# Substitutions in a nanobody against a Torulaspora methyltransferase

The target was methylated-DNA--protein-cysteine methyltransferase from Torulaspora.

Target sequence: MAEQLRYFVVKGKLTNAFLVVQNKTSRVVYLSLGRDEELQYRQARVDFDKLSAKTKVEYELNEREQDNKDLEAVAENVRKLMDDSAPIMVDYEYIFGTEFQKRVWSELEKVPSGQTVTYTTIAKNLGSPNATRAVGNAIGQNKLALIVPCHRCLPASGSTGGFRWGPVLKRKLVRQERFLKIR

Starting nanobody, numbered sequentially along the chain: EVQLLESGGGLVQAGDSLRLSCAASGRTDDIIMMGWFRQAPGKEREFVAAINWSGGRTYYADSVKGRFTISRDNAKNTVYLQMNSLKPEDTAIYYCAAVPAFYAGGVRSEVVYQYWGQGTQVTVSS

Backbone model:
Amino acid sequence: MAEQLRYFVVKGKLTNAFLVVQNKTSRVVYLSLGRDEELQYRQARVDFDKLSAKTKVEYELNEREQDNKDLEAVAENVRKLMDDSAPIMVDYEYIFGTEFQKRVWSELEKVPSGQTVTYTTIAKNLGSPNATRAVGNAIGQNKLALIVPCHRCLPASGSTGGFRWGPVLKRKLVRQERFLKIR
Amino acid sequence: EVQLLESGGGLVQAGDSLRLSCAASGRTDDIIMMGWFRQAPGKEREFVAAINWSGGRTYYADSVKGRFTISRDNAKNTVYLQMNSLKPEDTAIYYCAAVPAFYAGGVRSEVVYQYWGQGTQVTVSS
Repeated sequence: MAEQLRYFVVKGKLTNAFLVVQNKTSRVVYLSLGRDEELQYRQARVDFDKLSAKTKVEYELNEREQDNKDLEAVAENVRKLMDDSAPIMVDYEYIFGTEFQKRVWSELEKVPSGQTVTYTTIAKNLGSPNATRAVGNAIGQNKLALIVPCHRCLPASGSTGGFRWGPVLKRKLVRQERFLKIR
Repeated sequence: EVQLLESGGGLVQAGDSLRLSCAASGRTDDIIMMGWFRQAPGKEREFVAAINWSGGRTYYADSVKGRFTISRDNAKNTVYLQMNSLKPEDTAIYYCAAVPAFYAGGVRSEVVYQYWGQGTQVTVSS
């Protein structure tokens, strides 16, 4: 019938994370960054409505219940990932994305904390060196911030480039990761 | 460098149990996650199970949940996969794999696992 999802916010130093998880598995299916919870919820609703139209699945988004130990563990892992660039893994599942988009996102997962890659290199690694614009569009469609590290992809010029959640935050995340790797 | 050595594979009957082991050696202080993937003939390699090295939290593919149990012995730098109620469709080469520090991402994403064992064959006859 309807897919039951839970949402909640994880507060952090640089920003907050808005998460949507599957109720049954606690797998993360959506992660956005920002400090305006109402705006993040409305954007998530838009994204899930578009997904519902494509898949014909209804998605119910309800706030998490208090004292859910599985979701508390997810929240703490995301906080460590976000604030400390901790070497910690998060259980997630892609429910958004075309096959091409998922290939692009998989290439991003290969980029460890403290390193960056260019859009051109991603396109080359996919065997499509002329697809830099399509790669950039796919990266901008990422619905799993931090887990799929789209902030680590920069233009060849070395400028900040675009980021779904703003270029200032992108710069801060990259700088934080470079600083922590040195230590 | 980390070296991973699997053992425990073999031929068993449907309904039987089998326990795989994966011993890690070398720079094991670099490991944050260890897990198992499998590849059946003519199929892509797929995630089976994983365990956080420090915290012990476990993760399973839906197809094996309730039948397989992953565990660890940090003193021996070894991870175990207890496989119960085996089915012919569990027949595959089972690979041990490990995630080094500085990777962030998904537990089930093969691309973050940088260290791999040679694989051990598990065959389940009907």

All structures and changes in binding were computed, and none was checked by experiment.

## Step 1: Leu101, Gln103, Ser104 and Gly107

Leucine in place of Ala101, glutamine in place of Tyr103, serine in place of Ala104 and glycine in place of Val107, all in the binder's CDR3, were computed to be strongly unfavorable. Tyr103 had rested against target Lys110 and Pro112, and Val107 against target Met89 and Asp91. The variant could not be placed reliably, perhaps because it lost packing surface and gained flexibility.

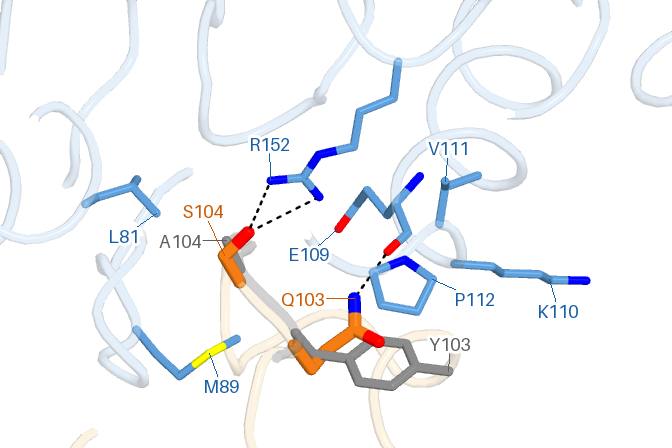
Glutamine in place of Tyr103 and serine in place of Ala104 (old side chains gray, new orange), with target residues including Lys110, Pro112 and Arg152 in blue. Throughout, dashed lines are the polar contacts of just the one model drawn; the text counts only contacts that most of the models share.

## Step 2: Asp109

Aspartate in place of Ser109 was computed to be highly unfavorable relative to the starting design. This CDR3 serine had hydrogen-bonded to target Glu109. No dependable structure emerged, but neighboring carboxylates would be expected to repel.

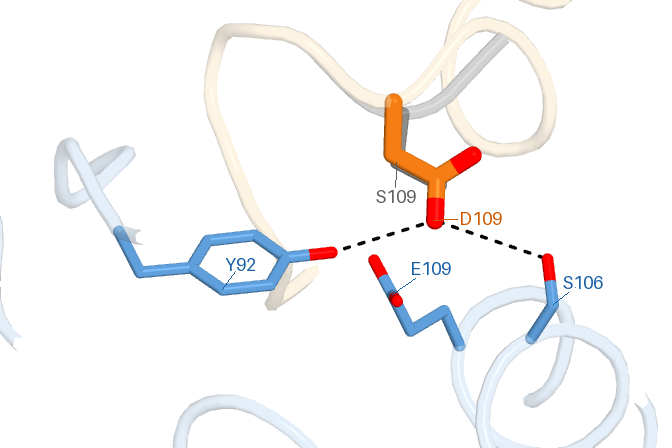
Aspartate in place of Ser109, with target Tyr92, Ser106 and Glu109.

## Step 3: His59, Leu99, Val105 and Lys108

A strongly unfavorable change was computed for histidine in place of Tyr59, leucine in place of Val99, valine in place of Gly105 and lysine in place of Arg108. Tyr59 in CDR2 and Arg108 in CDR3 had engaged target Asp91, Val99 had touched target Met89, and Gly105 had bonded backbone to backbone with target Val90. The new arrangement was uncertain, and no single substitution could be blamed.

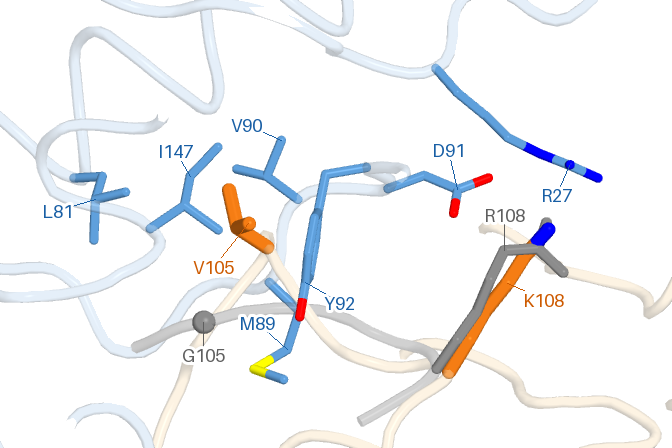
Valine in place of Gly105 and lysine in place of Arg108, overlaid on the earlier pose with target Arg27, Val90 and Asp91.

## Step 4: Asn108

On its own, asparagine in place of Arg108 was computed to be very unfavorable. The arginine had lain against target Arg27, despite their like charges, and formed a salt bridge with target Asp91. A short, neutral amide cannot keep that bridge, which may explain why the complex became uncertain.

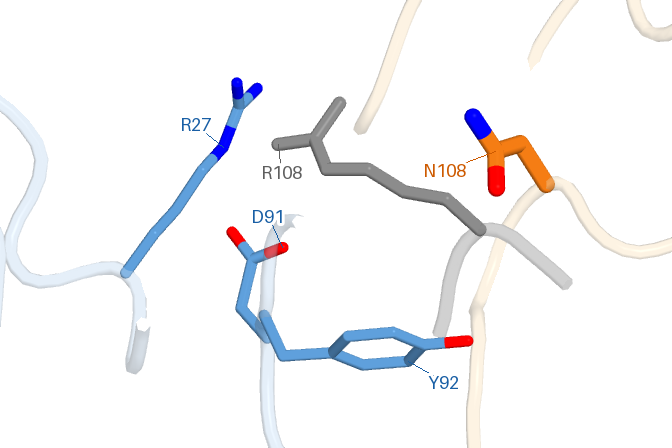
Asparagine in place of Arg108, with target Arg27, Asp91 and Tyr92.

## Step 5: Tyr109

Tyrosine in place of Ser109 was computed to be strongly unfavorable. Its contacts could not be established. Tyrosine retains a hydroxyl, but probably carried it too far out to reproduce serine's hydrogen bond with target Glu109.

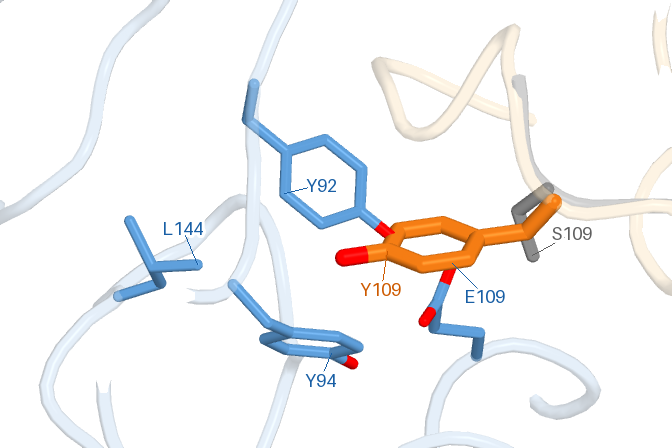
Tyrosine in place of Ser109, overlaid on the earlier pose with target Tyr92, Tyr94 and Glu109.

## Step 6: Ile111

With isoleucine in place of the binder's Val111, the computed effect was unfavorable. This CDR3 valine had sat against target Glu109 and Lys110. The site may have lacked room for another carbon, though the model was too uncertain to show it.

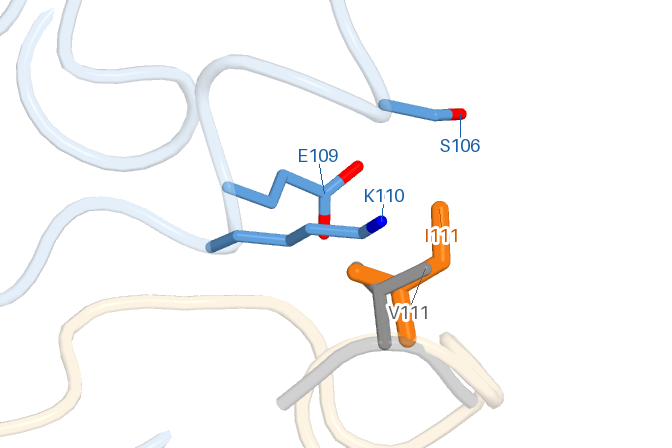
Isoleucine in place of binder Val111, with target Ser106, Glu109 and Lys110.

## Step 7: Val103

Valine in place of Tyr103 was computed to be unfavorable. No trustworthy placement was found, but a short, branched side chain plausibly could not span target Lys110 and Pro112 as the ring had.

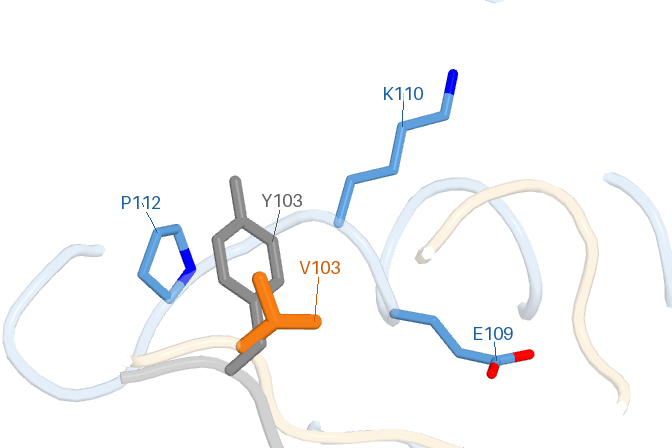
Valine in place of Tyr103, with target Glu109, Lys110 and Pro112.

## Step 8: Gln105

The computed result for glutamine in place of Gly105 was unfavorable. Glycine permits close approach and unusual backbone angles, either of which may have supported its hydrogen bond with target Val90. The variant's own geometry remained unclear.

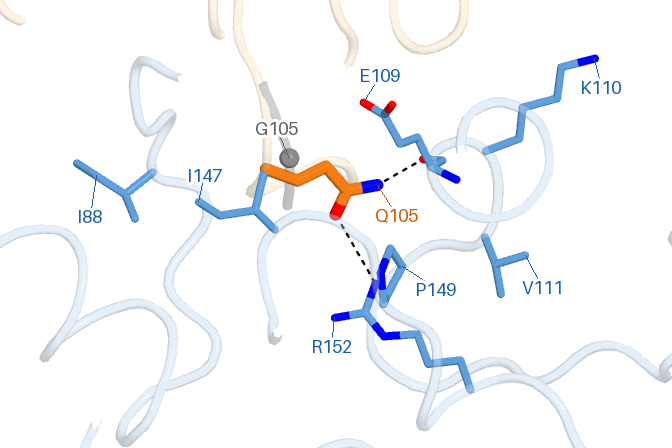
Glutamine in place of Gly105, with target Ile88, Ile147 and Arg152.

## Step 9: Met102, Trp103, Asn106 and Arg109

Together, methionine in place of Phe102, tryptophan in place of Tyr103, asparagine in place of Gly106 and arginine in place of Ser109 were computed to be highly unfavorable. Gly106 had skimmed target Met89, Val90 and Tyr92, and Ser109 had bonded to target Glu109. Added bulk may have crowded the loop, but no reliable structure separated the effects. The starting nanobody remained the best design so far.

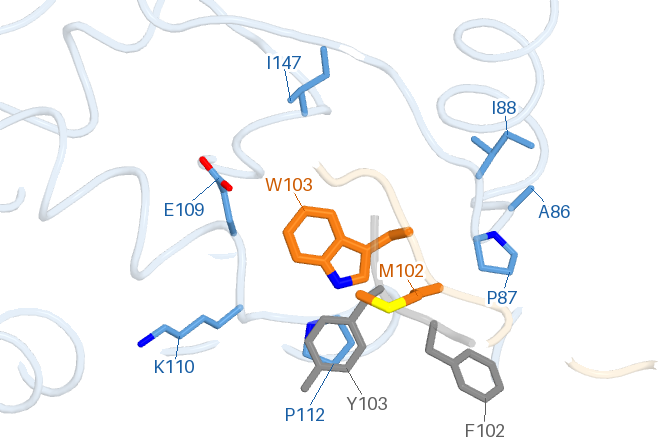
Tryptophan in place of Tyr103 and methionine in place of Phe102, with target Pro87, Lys110 and Pro112.

## Step 10: Pro102

Proline in place of Phe102 was computed to be strongly favorable, giving a new best design so far. Phenylalanine had made a backbone hydrogen bond with target Ser113, whereas proline only grazed target Pro87, Pro112 and Ser113. The gains lay nearby in CDR3: Ala101 settled against target Pro87, and Ala104 against target Pro87 and Ile88, although Tyr103 lost its packing against target Lys110. Proline restricts the backbone and may have held the loop in a shape that suited its neighbors.

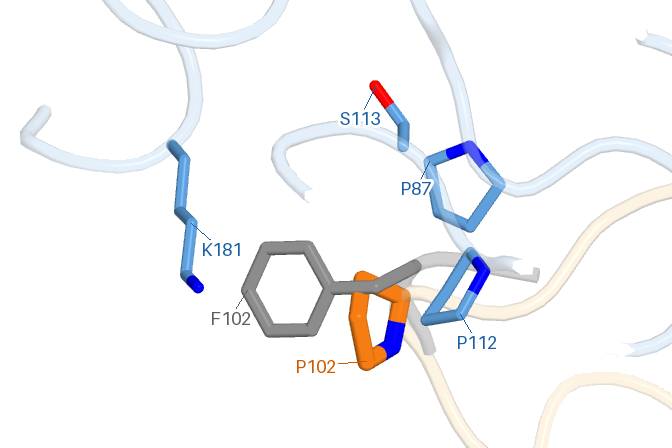
Proline in place of Phe102, with target Pro87, Pro112 and Ser113.

## Step 11: Leu105

In the Pro102 design, leucine in place of Gly105 was computed to be very unfavorable. The glycine backbone had hydrogen-bonded to the backbones of target Ile88 and Val90. As with glutamine, placement became unreliable, suggesting that a large side chain disrupted this pairing whether polar or hydrophobic.

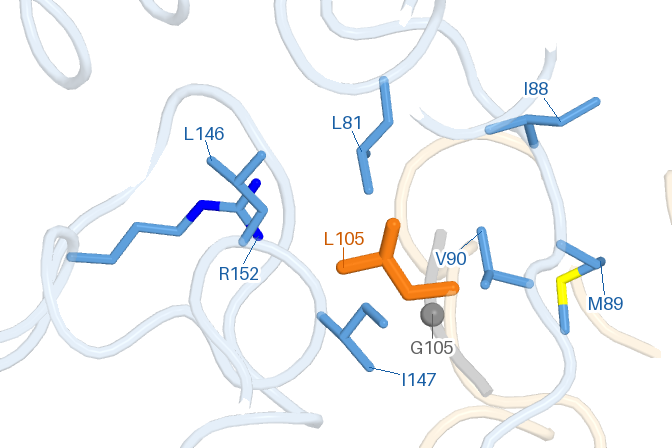
Leucine in place of Gly105, with target Ile88, Val90 and Ile147.

## Step 12: Glu102 and Lys103

Glutamate in place of Pro102 and lysine in place of Tyr103 were computed to be favorable, and both were carried forward. Glu102 only brushed target Pro112. Lys103 traded tyrosine's packing against that proline for a hydrogen bond to the backbone of target Lys110, a role suited to a long, flexible donor. Elsewhere, Ile32, Gly105 and Val112 lost contacts with target Pro87, Ile88 and Met89, respectively, so the contacts explained the gain only partly.

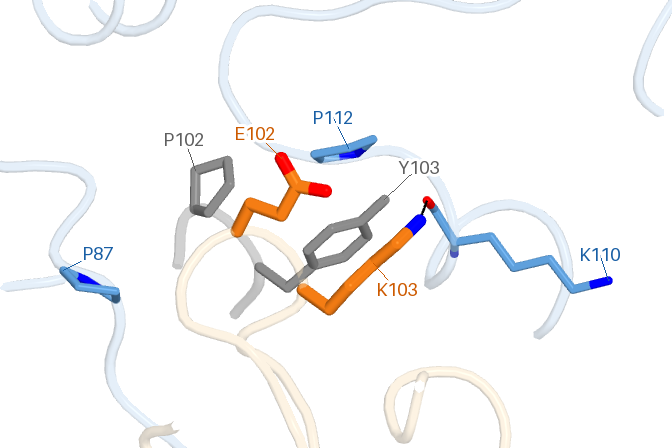
Glutamate in place of Pro102 and lysine in place of Tyr103, with target Pro87, Lys110 and Pro112.

## Step 13: Arg52, Phe59, Leu102 and Leu104

Arginine in place of Asn52, phenylalanine in place of Tyr59, and leucine in place of both Glu102 and Ala104 were computed to be strongly unfavorable. Asn52 in CDR2 had lightly touched target Met89, and Ala104 had fitted against target Pro87 and Ile88. Larger residues may have overfilled either site, but the variant had no dependable model.

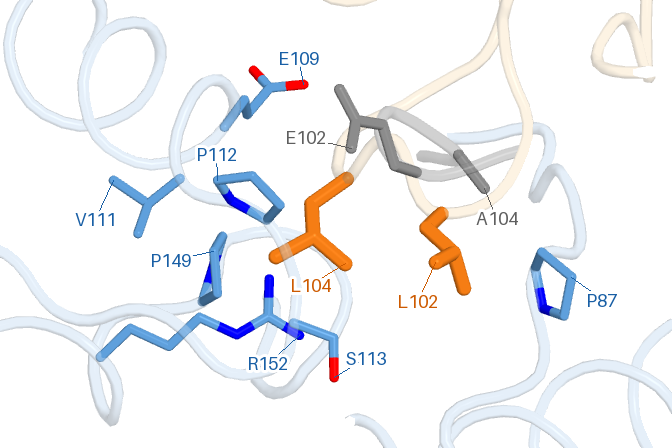
Leucine in place of both Ala104 and Glu102, overlaid on the earlier pose with target Pro87, Pro112 and Arg152.

## Step 14: Ser52, Pro102, Thr104 and Pro107

A favorable change was computed for serine in place of Asn52, proline in place of Glu102, threonine in place of Ala104 and proline in place of Val107. All joined Lys103 in the best design so far.

Pro102 now lay against target Pro112 and made a backbone hydrogen bond with target Ser113. Where alanine had met target Pro87 and Ile88, Thr104 touched target Leu81 and hydrogen-bonded to target Arg152, a mixed site suited to its methyl and hydroxyl groups. Pro107 stayed against target Asp91 but gave up valine's contacts with target Met89 and Val90, including a backbone hydrogen bond. Ser52 made no lasting contact.

Ile32 regained target Pro87 and Val112 regained target Met89, while Ile32 and Val99 left that methionine and binder Arg57 lost a salt bridge to target Asp70. No substitution could be credited alone.

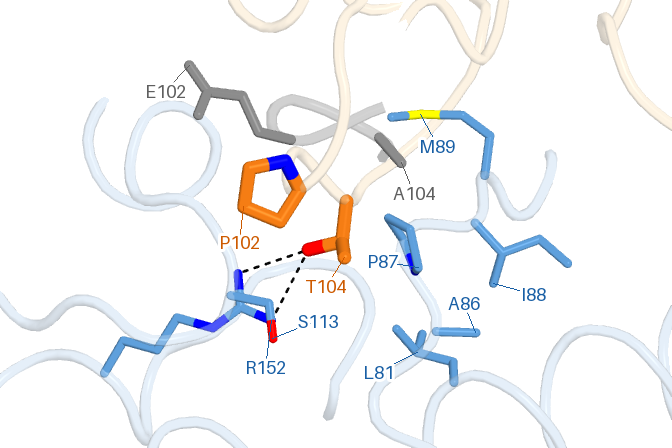
Threonine in place of Ala104 and proline in place of Glu102, with target Leu81, Ser113 and Arg152.

## Step 15: Val32, Tyr107, Asn108 and Gln111

Valine in place of Ile32, tyrosine in place of Pro107, asparagine in place of Arg108 and glutamine in place of binder Val111 were computed to be highly unfavorable. Ile32 in CDR1 had touched target Pro87, Val111 had met target Lys110, and Pro107 and Arg108 had engaged target Asp91. The new contacts were unresolved, but losing the salt bridge plausibly contributed, as in step 4.

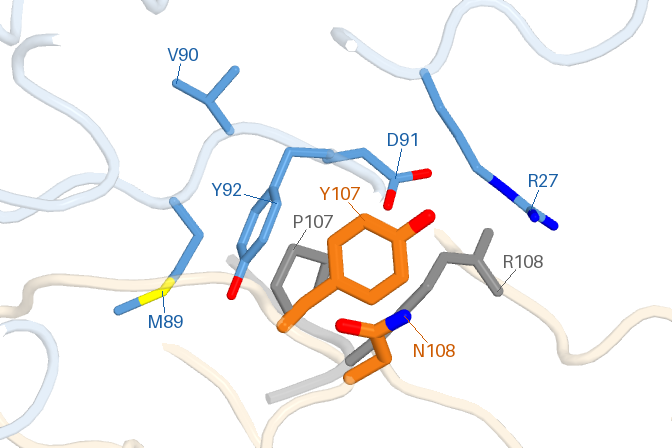
Tyrosine in place of Pro107 and asparagine in place of Arg108, overlaid on the earlier pose with target Arg27 and Asp91.

## Step 16: His101 and Pro109

For histidine in place of Ala101 with proline in place of Ser109, the computed effect was strongly unfavorable. Histidine may have been too large for alanine's spot against target Pro87, and proline has no donor for the hydrogen bond to target Glu109. The structure was too uncertain to test either idea.

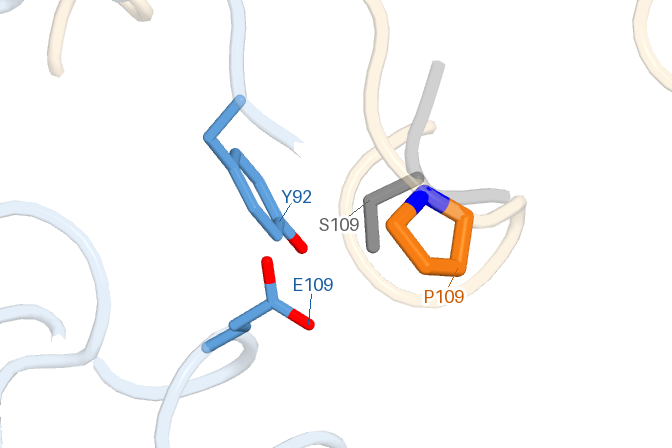
Proline in place of Ser109, overlaid on the earlier pose with target Tyr92 and Glu109.

## Step 17: His102 and Ile103

Histidine in place of Pro102 and isoleucine in place of Lys103 were computed to be unfavorable. His102 kept the backbone bond to target Ser113 but lost proline's packing. Ile103 leaned on target Lys110 and Pro112 without lysine's hydrogen bond, and Ala101 left target Pro87. New contacts from binder Val99, Gly105 and Val111 to target Met89, Ile147 and Ser106, respectively, apparently did not compensate.

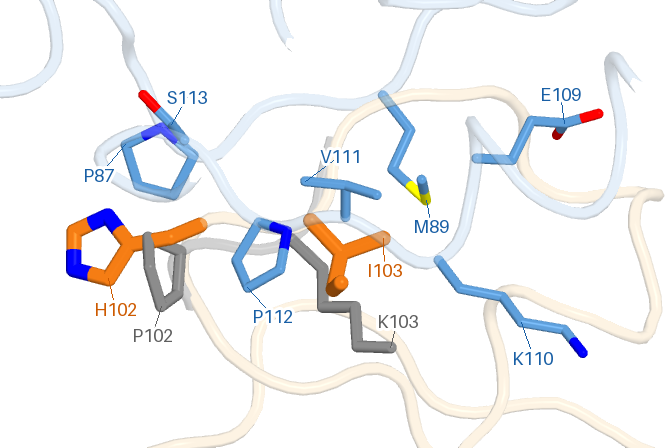
Histidine in place of Pro102 and isoleucine in place of Lys103, with target Lys110, Pro112 and Ser113.

## Step 18: Leu32, Ile104, Arg106 and Glu108

Leucine in place of Ile32, isoleucine in place of Thr104, arginine in place of Gly106 and glutamate in place of Arg108 were computed to be very unfavorable. No reliable complex emerged. Possible causes included isoleucine's lack of a hydroxyl for target Arg152, arginine's bulk near target Val90, and glutamate's negative charge facing target Asp91.

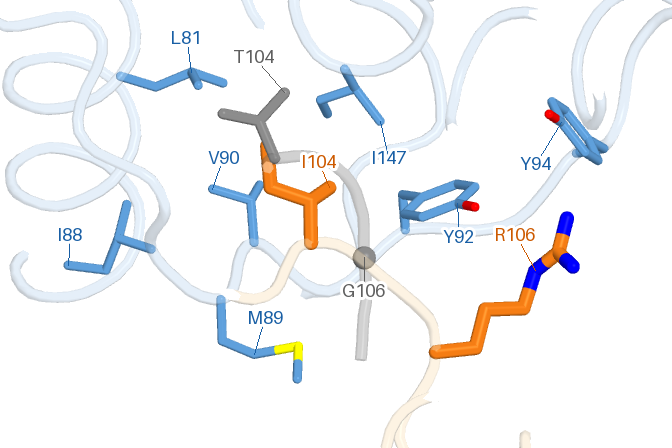
Isoleucine in place of Thr104 and arginine in place of Gly106, with target Leu81, Val90 and Tyr92.

## The best design and what the predictions favored

The best design overall came from step 14. Its Ser52, Pro102, Lys103, Thr104 and Pro107 were together computed to be strongly favorable relative to the start, and its interface was predicted with confidence.

Final sequence: EVQLLESGGGLVQAGDSLRLSCAASGRTDDIIMMGWFRQAPGKEREFVAAISWSGGRTYYADSVKGRFTISRDNAKNTVYLQMNSLKPEDTAIYYCAAVPAPKTGGPRSEVVYQYWGQGTQVTVSS

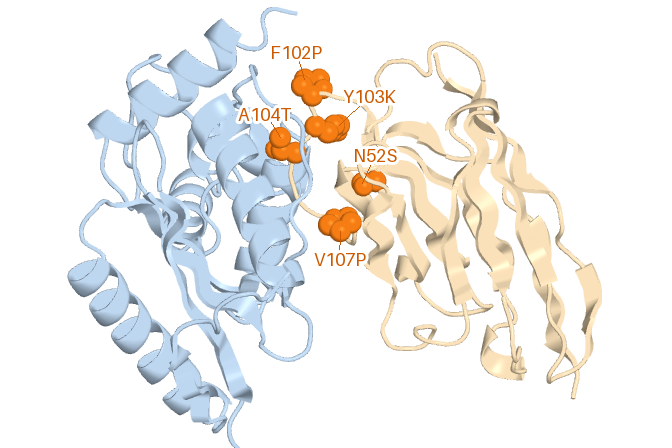
The whole final complex, with the target pale blue, the binder pale orange and side chains that differ from the start as orange spheres.

The predictions favored an interface carried by CDR3. They preferred proline to phenylalanine at binder position 102, the only gain isolated to one substitution, although glutamate there also appeared in a favorable pair. Within combinations, they favored lysine at 103 reaching the backbone of target Lys110, threonine at 104 between target Leu81 and Arg152, and proline at 107 against target Asp91.

They also favored keeping Gly105 for backbone pairing with target Val90, Arg108 for its salt bridge to target Asp91, the small hydroxyl-bearing Ser109 for target Glu109, and the binder's compact Val111 beside target Lys110. Hydrophobic support came from Ile32 and Ala101 on target Pro87 and from Met33 and Val112 on target Met89, while Tyr59 met target Asp91 and framework Asp62 paired with target Arg27.

The predictions disfavored large side chains at binder position 105, acidic or bulky ones at 109, asparagine at 108, valine at 103 and isoleucine at 111.